# Reading a nanobody interface with toxin HicA

The starting design is a nanobody modelled against a largely helical surface of its target, toxin HicA from Micromonospora. It sits there using all three of its binding loops (CDR1, CDR2 and CDR3) and part of its framework.

Target sequence: MDQEERLQEWYRRQYHFFVSSIDRLVEAMRRHQQNVAYNDLYGVCEHYFGKPRQAASSHAVFKMPWAGDPRVNIQNDKGKAKAYQVRQVLKAIDKKEAM

Starting nanobody: QVQLQESGGGLVQAGGSLRLSCAASGRISILDNVGWYRQAPGKEREFVALIVFSYSTDYADSVKGRFTISRDNAKNTVYLQMNSLKPEDTAVYYCAAFRFRGLGGRGGFRVEDDYWGQGTQVTVSS

Modelled complex:
Amino acid sequence: MDQEERLQEWYRRQYHFFVSSIDRLVEAMRRHQQNVAYNDLYGVCEHYFGKPRQAASSHAVFKMPWAGDPRVNIQNDKGKAKAYQVRQVLKAIDKKEAM
Amino acid sequence: QVQLQESGGGLVQAGGSLRLSCAASGRISILDNVGWYRQAPGKEREFVALIVFSYSTDYADSVKGRFTISRDNAKNTVYLQMNSLKPEDTAVYYCAAFRFRGLGGRGGFRVEDDYWGQGTQVTVSS
Repeated sequence: MDQEERLQEWYRRQYHFFVSSIDRLVEAMRRHQQNVAYNDLYGVCEHYFGKPRQAASSHAVFKMPWAGDPRVNIQNDKGKAKAYQVRQVLKAIDKKEAM
Repeated sequence: QVQLQESGGGLVQAGGSLRLSCAASGRISILDNVGWYRQAPGKEREFVALIVFSYSTDYADSVKGRFTISRDNAKNTVYLQMNSLKPEDTAVYYCAAFRFRGLGGRGGFRVEDDYWGQGTQVTVSS
């Protein structure tokens, strides 16, 4: 097996776990918005909304895919996300999925 | 710009332990999808372990039960705890972070970026 075929196999293996984890993570967030890891919320946002428009060590801003220039901000509070921002992200996911 | 740096490699007797670290610099929160890979002299690079988010993990059969992958979100660092080391574990160990974007939810995806560290040598003597 050549190097490119091996690399593609590794991508698919990691992507398989990534997608499954996204679905489980979103379901868990719907049940409990407290104690969500900031990095987990960031990864969920990137999956649904793409790279952030603005990112720093303490926060990231994601552009939503609908009119009106809406944005969702997420903040890193010592490794945790803020519960109200988790709820904002969940509402944005629901809206995107209804499109 | 994301850069990965492995550390914690070294020389250890068989049966011993080492903990490898993979630290990300630049944009924090990029380590949602990290794998460890290793390459022994004269051999092809192989998968060792992966971690996705805070809890989803997978291991190669050859290391299952002996190696544990974990992360510290506050330090933006992924660890590989290697216990019960064998001479067969001798290799250069690389961490890699793959960033994916789903394409409409049908299982298709695009690799946005892949990042590899420069590697850290682990040598297990008998």

Numbering runs sequentially along each chain and follows no antibody scheme. CDR2 lies across target F17, F18, S21, I22 and L25, while CDR1 reaches target Y38 and Y42. CDR3 covers target Y11, Q14 and Y15, and framework residues gather around target W10.

All structures and outcomes here are computed predictions, untested by experiment. Each trial makes a mutation in the best design so far, called the reference, and is compared with it.

## CDR2 and the surface around target L25

Q: Binder Y55 rests against target R24 and L25 and hydrogen bonds to the backbone of S21 and L25. If we swap in Y55W, does the binder hold onto the target any differently?

A: Yes, it is predicted to hold on better, and Y55W joins the reference. W55 lies against target S21, R24 and L25. The tyrosine's hydrogen bonds are gone, so the broader ring probably repays that loss by covering more of the helix.

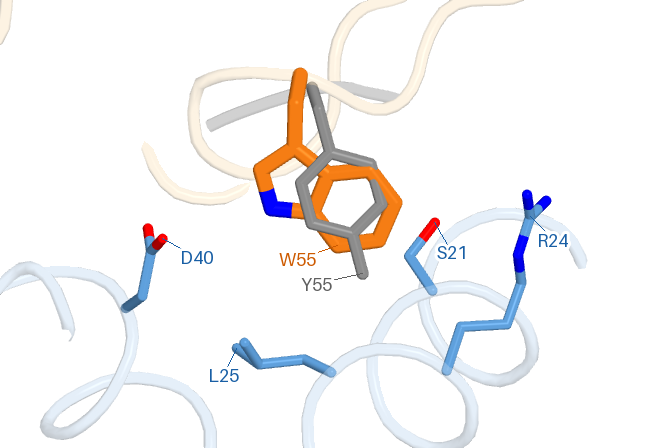
Y55W, with the old side chain in gray, the new one in orange, and target S21, R24, L25 and D40 in blue. These views use one predicted model apiece and draw its polar contacts as dashes; the text counts only contacts that most of the models share.

Q: Next door, binder F53 nestles among target S21, I22, L25 and D40. What is your verdict on F53G: tighter, looser or the same binding?

A: Far looser, by prediction, so the reference keeps F53. Glycine makes no lasting contact with the target. Removing the ring likely leaves a hydrophobic patch uncovered and may also make the loop floppier.

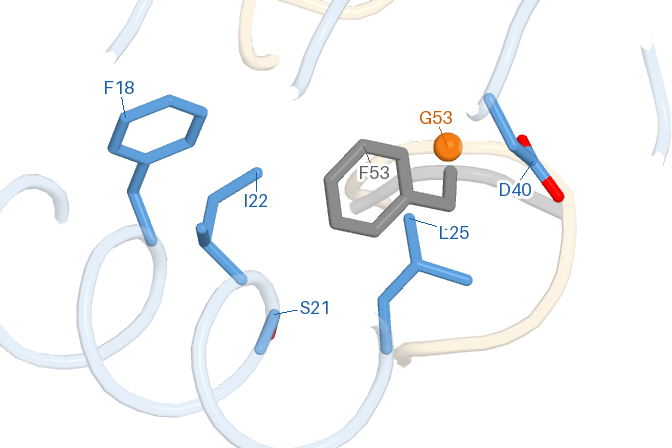
F53G beside target F18, S21, I22, L25 and D40.

Q: F53I replaces that same ring with a branched hydrophobic side chain. Is it expected to increase affinity for the target?

A: No, a decrease is expected, and F53 stays. I53 still reaches target S21 and L25 but misses I22 and D40. Although binder I30 gains contacts nearby, isoleucine seems to be only a partial substitute for the larger, flatter ring.

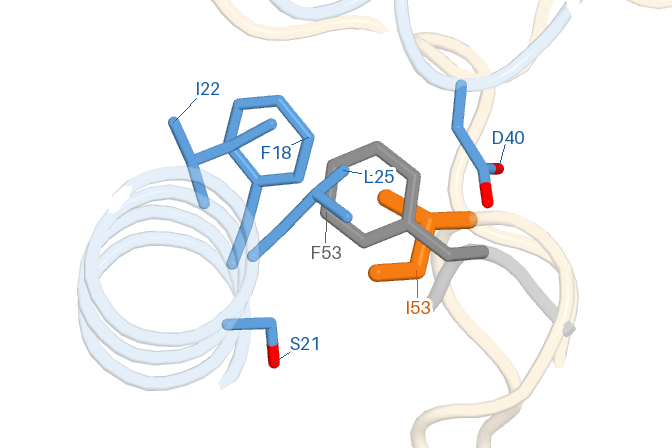
F53I with target F18, S21, I22, L25 and D40.

## CDR3 near target W10

Q: Binder F98 touches target W10, Y11 and Q14. True or false: compared with the reference, F98L changes binding very little.

A: True in the prediction, and the reference is unchanged. L98 keeps only target Y11, while binder F47 picks up target W10 and binder F100 picks up target F18. Such shifts among neighbors may offset the smaller side chain.

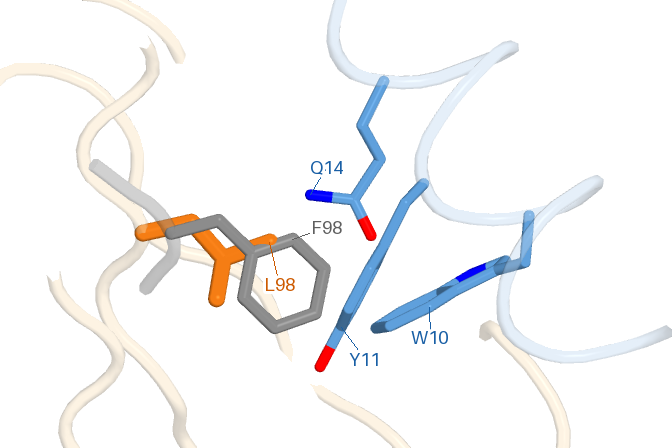
F98L next to target W10, Y11 and Q14.

## CDR1 and CDR2 along the target helix

Q: Binder W55 spans target S21, R24 and L25. Does W55T improve binding, or is it a liability?

A: It is a predicted liability, so W55 remains. T55 has no stable hold on the target. Tyrosine and tryptophan both reach the helix from here, which suggests that threonine is simply too short.

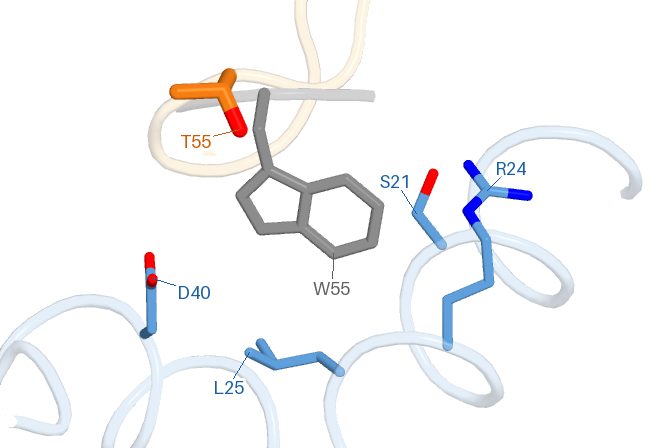
W55T with target S21, R24, L25 and D40.

Q: Binder N33, in CDR1, hydrogen bonds to target Q14 and leans on F18. With N33Y swapped in, does the binder hold on any differently?

A: Yes, its predicted hold is much weaker, and the mutation is dropped. Y33 still touches target F18 but lacks the bond to Q14, and binder D114 no longer rests against target Y11. The bulky ring may fit poorly here and disturb how the loops sit.

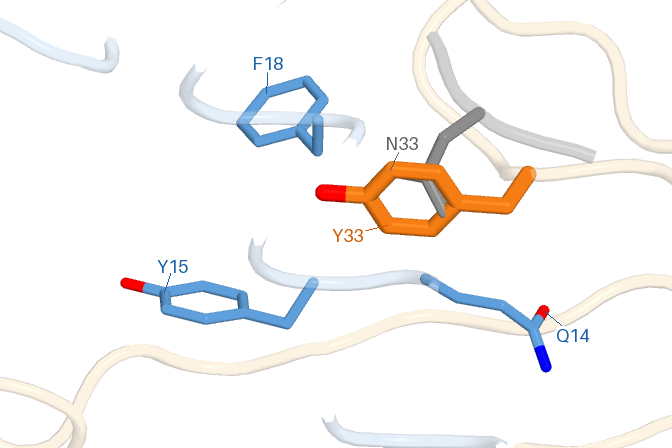
N33Y beside target Q14, Y15 and F18.

Q: Binder S56, in CDR2, touches target F17 and hydrogen bonds to S21. Is binding with S56V tighter, looser or the same?

A: Looser, as modelled, so S56 is retained. Valine keeps the contact with target F17 but has no hydroxyl to offer S21, and binder V52 and W55 also lose touch with that residue. A small polar side chain probably helps seat this stretch of loop.

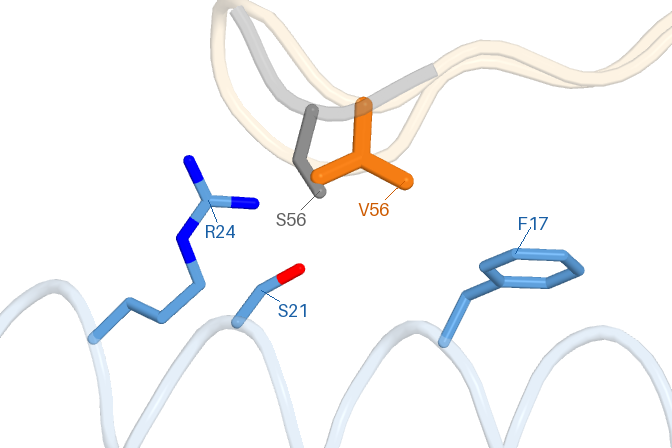
S56V among target F17, S21 and R24.

Q: F53A leaves a methyl group where the binder's ring meets target S21, I22, L25 and D40. Should we expect affinity to increase?

A: No, a large decrease is expected, and the reference stands. A53 only grazes target L25 and D40. Alanine is less flexible than glycine yet also fares very poorly, which points to lost side-chain volume as the main cause.

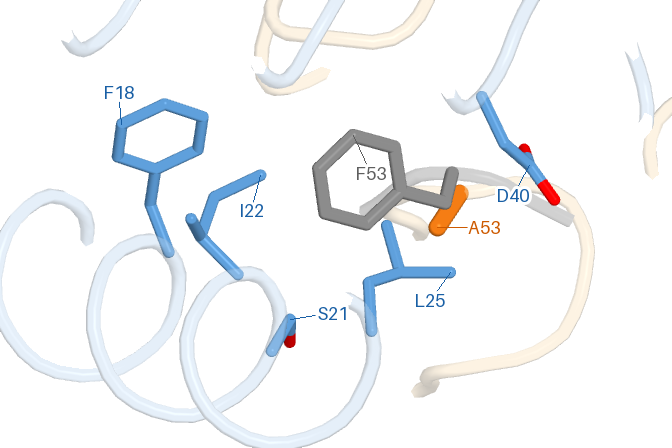
F53A alongside target F18, S21, I22, L25 and D40.

## CDR3 around target Y11

Q: Binder F109 lies against target Y11, R12 and Y15. True or false: adding a hydroxyl through F109Y makes little difference to binding.

A: True, predicted binding is about the same, and F109 stays. Y109 keeps those contacts and adds a hydrogen bond to the backbone of target R12. A new bond need not bring a gain, perhaps because both partners must give up water to form it.

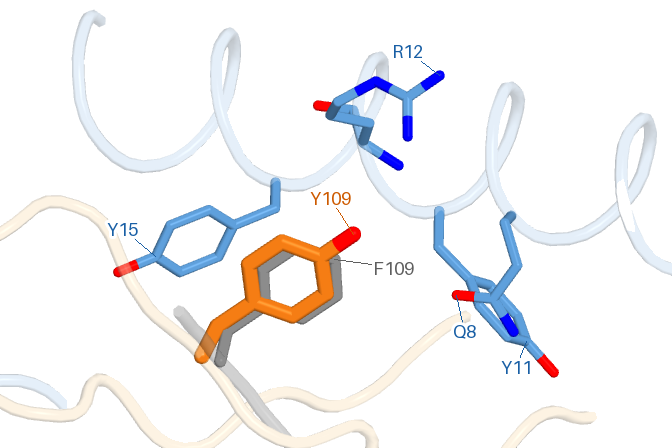
F109Y with target Q8, Y11, R12 and Y15.

Q: Binder V111 touches target Y11. Is the slightly longer side chain of V111L a help to binding or a liability?

A: Neither, since it is computed to be neutral, and it is not carried forward. L111 meets the same target Y11. The extra carbon apparently finds little more to cover.

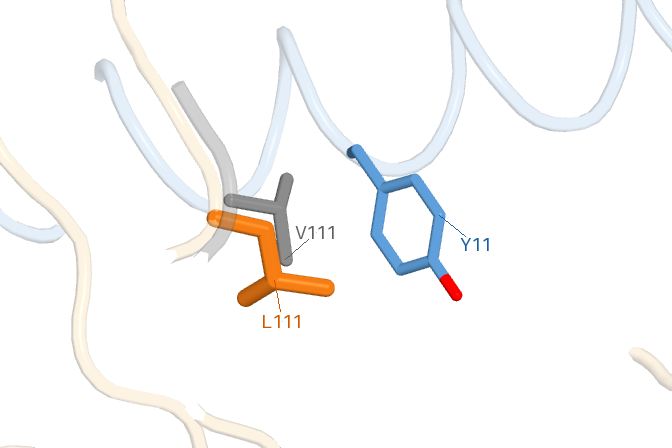
V111L beside target Y11.

## CDR1 near target E46

Q: Binder D32 sits close to target E46, and both are negatively charged. If we swap in D32N, does the binder's hold change?

A: Yes, the modelled hold improves, and D32N joins Y55W in the reference. N32 hydrogen bonds to the backbone of target N39. The neutral amide likely helps by relieving repulsion, by supplying a hydrogen bond donor, or both.

Binder I28 and S29 lose their contacts with target N39 and Y42, respectively. The same happens in several poorer variants, so those losses alone are unlikely to explain an outcome.

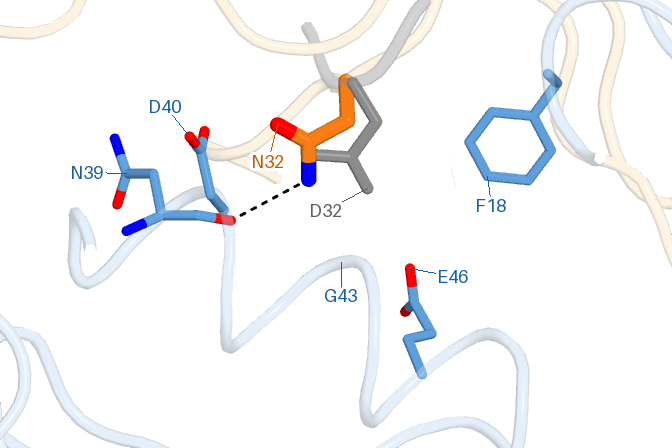
D32N with target F18, N39, D40, G43 and E46.

## Hydrophobic contacts in CDR3 and CDR2

Q: F109I puts an aliphatic side chain where the binder's ring meets target Y11, R12 and Y15. What is the verdict: tighter, looser or the same?

A: About the same in the prediction, so the reference keeps F109. I109 touches the same residues, and its backbone hydrogen bonds to target Q8. With phenylalanine, tyrosine and isoleucine all faring alike, this site seems content with a sizeable side chain, aromatic or not.

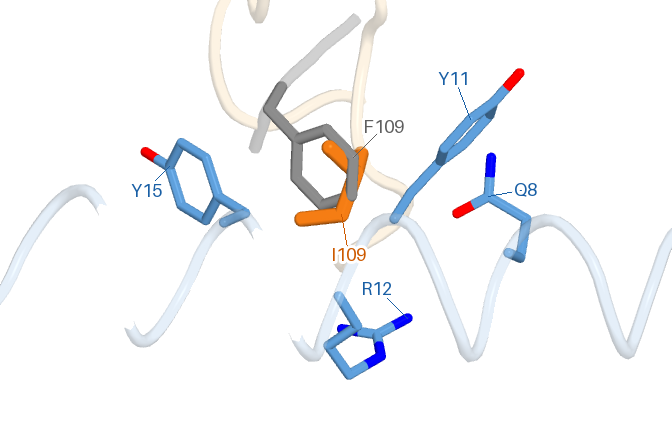
F109I near target Q8, Y11, R12 and Y15.

Q: With D32N in place, binder F53 still contacts target S21, I22, L25 and D40. Is F53G expected to raise affinity in this setting?

A: No, a large drop is again expected, and F53 is kept. G53 merely brushes target D40. Binder S54 gains hydrogen bonds to that aspartate, but these apparently cannot replace a well-fitted ring.

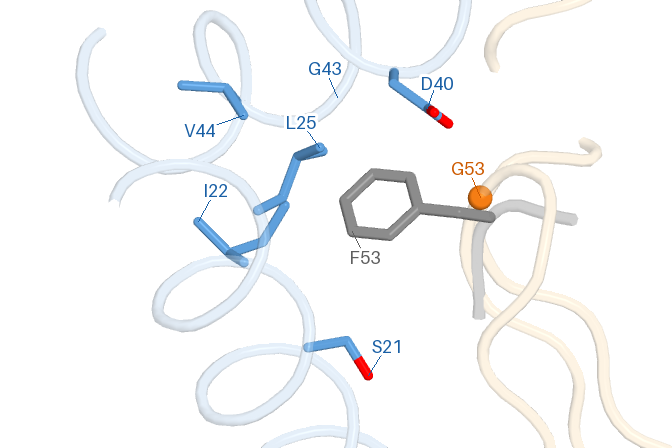
F53G with target S21, I22, L25, D40, G43 and V44.

## The glycines of CDR3

Q: Binder G107 makes no consistent contact with the target. True or false: G107M leaves binding much as it is.

A: True, as computed, and G107 remains. M107 also finds no lasting partner, and the other contacts are unchanged. A hydrophobic side chain presumably adds little when the target is out of reach.

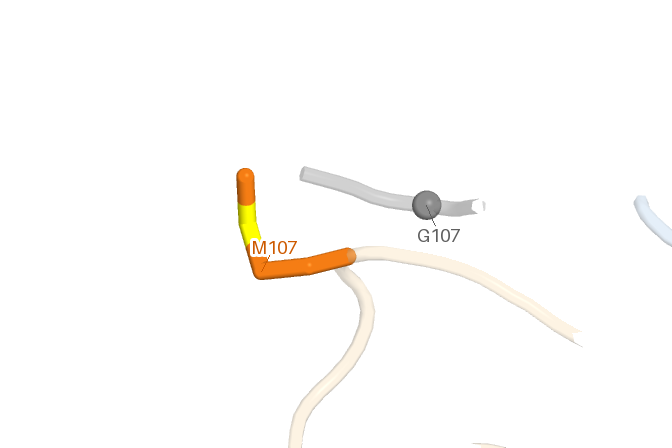
G107M, with no target residue close enough to be drawn.

Q: Binder G102 only skims target Y15. Does G102P improve binding, or is it a liability?

A: It improves predicted binding, and G102P enters the reference. P102 rests against target H47, and binder N73 gains a contact with target N39. Proline may contribute both by covering new surface and by restricting a glycine-rich loop to a suitable shape.

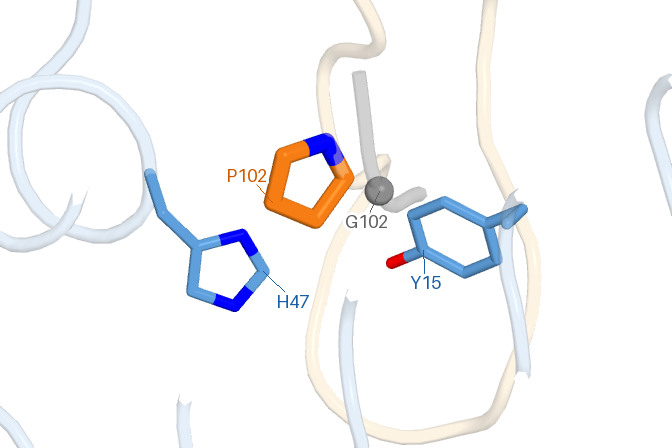
G102P beside target Y15 and H47.

## CDR1 against target F18

Q: In the current reference, binder N33 touches target F18 without its earlier hydrogen bond to Q14. If we swap in N33I, does the binder hold on any differently?

A: Not really. The predicted hold is about the same, and N33 stays. I33 keeps the contact with target F18. This hints that tyrosine's trouble here is its size more than the missing amide, although the two mutations are made in different references.

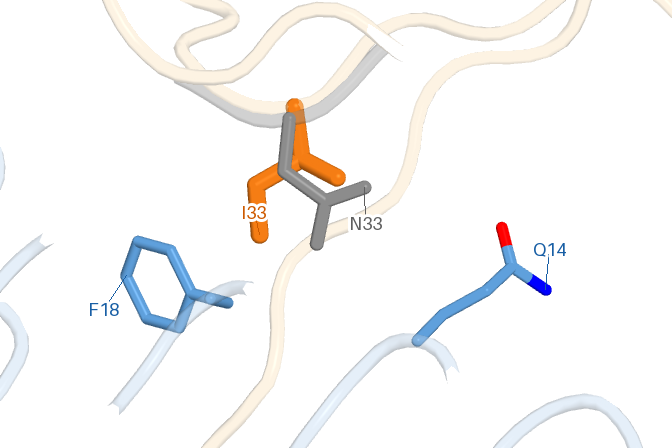
N33I with target Q14 and F18.

## The whole interface

The best design overall is Y55W/D32N/G102P. It is predicted to bind far better than the start, and its interface is modelled with confidence.

Final nanobody: QVQLQESGGGLVQAGGSLRLSCAASGRISILNNVGWYRQAPGKEREFVALIVFSWSTDYADSVKGRFTISRDNAKNTVYLQMNSLKPEDTAVYYCAAFRFRPLGGRGGFRVEDDYWGQGTQVTVSS

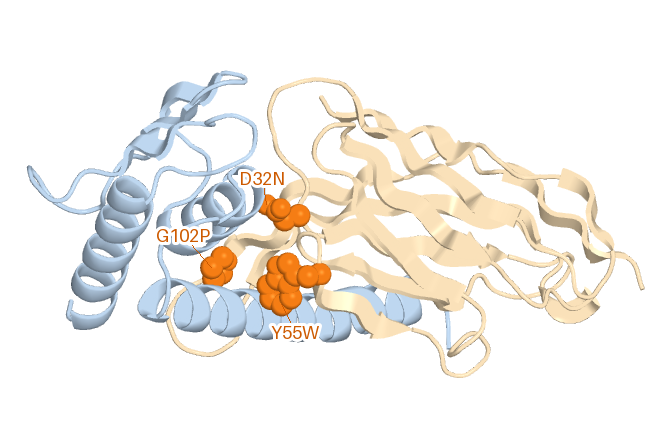
The final complex, with the target in pale blue, the binder in pale orange and the side chains of Y55W/D32N/G102P as orange spheres.

What does HicA want from a binder? The predictions favor large aromatic side chains in CDR2, with phenylalanine at binder position 53 against target I22 and L25, and tryptophan at 55 across target S21, R24 and L25. In the final model, that tryptophan also hydrogen bonds to target D40. Beside these rings, they favor a small hydrogen-bonding serine at binder position 56. They also prefer a neutral amide at 32, near target N39 and E46, and proline at 102, against target H47.

Binder F98, F100, F109 and V111 cover the region around target Y11, while framework Y37, R45 and W116 meet target W10. Salt bridges link binder E44 to target R6 and binder R99 to target E46, though no trial tests them. The substitutions tried at binder positions 98, 109 and 111 are tolerated without a predicted gain, as is methionine at the noncontacting position 107.

The predictions argue against shrinking binder positions 53 or 55, replacing the serine at 56 with valine, or leaving a negative charge at 32. At position 33 they accept a medium-sized asparagine or isoleucine and strongly disfavor the bulkier tyrosine.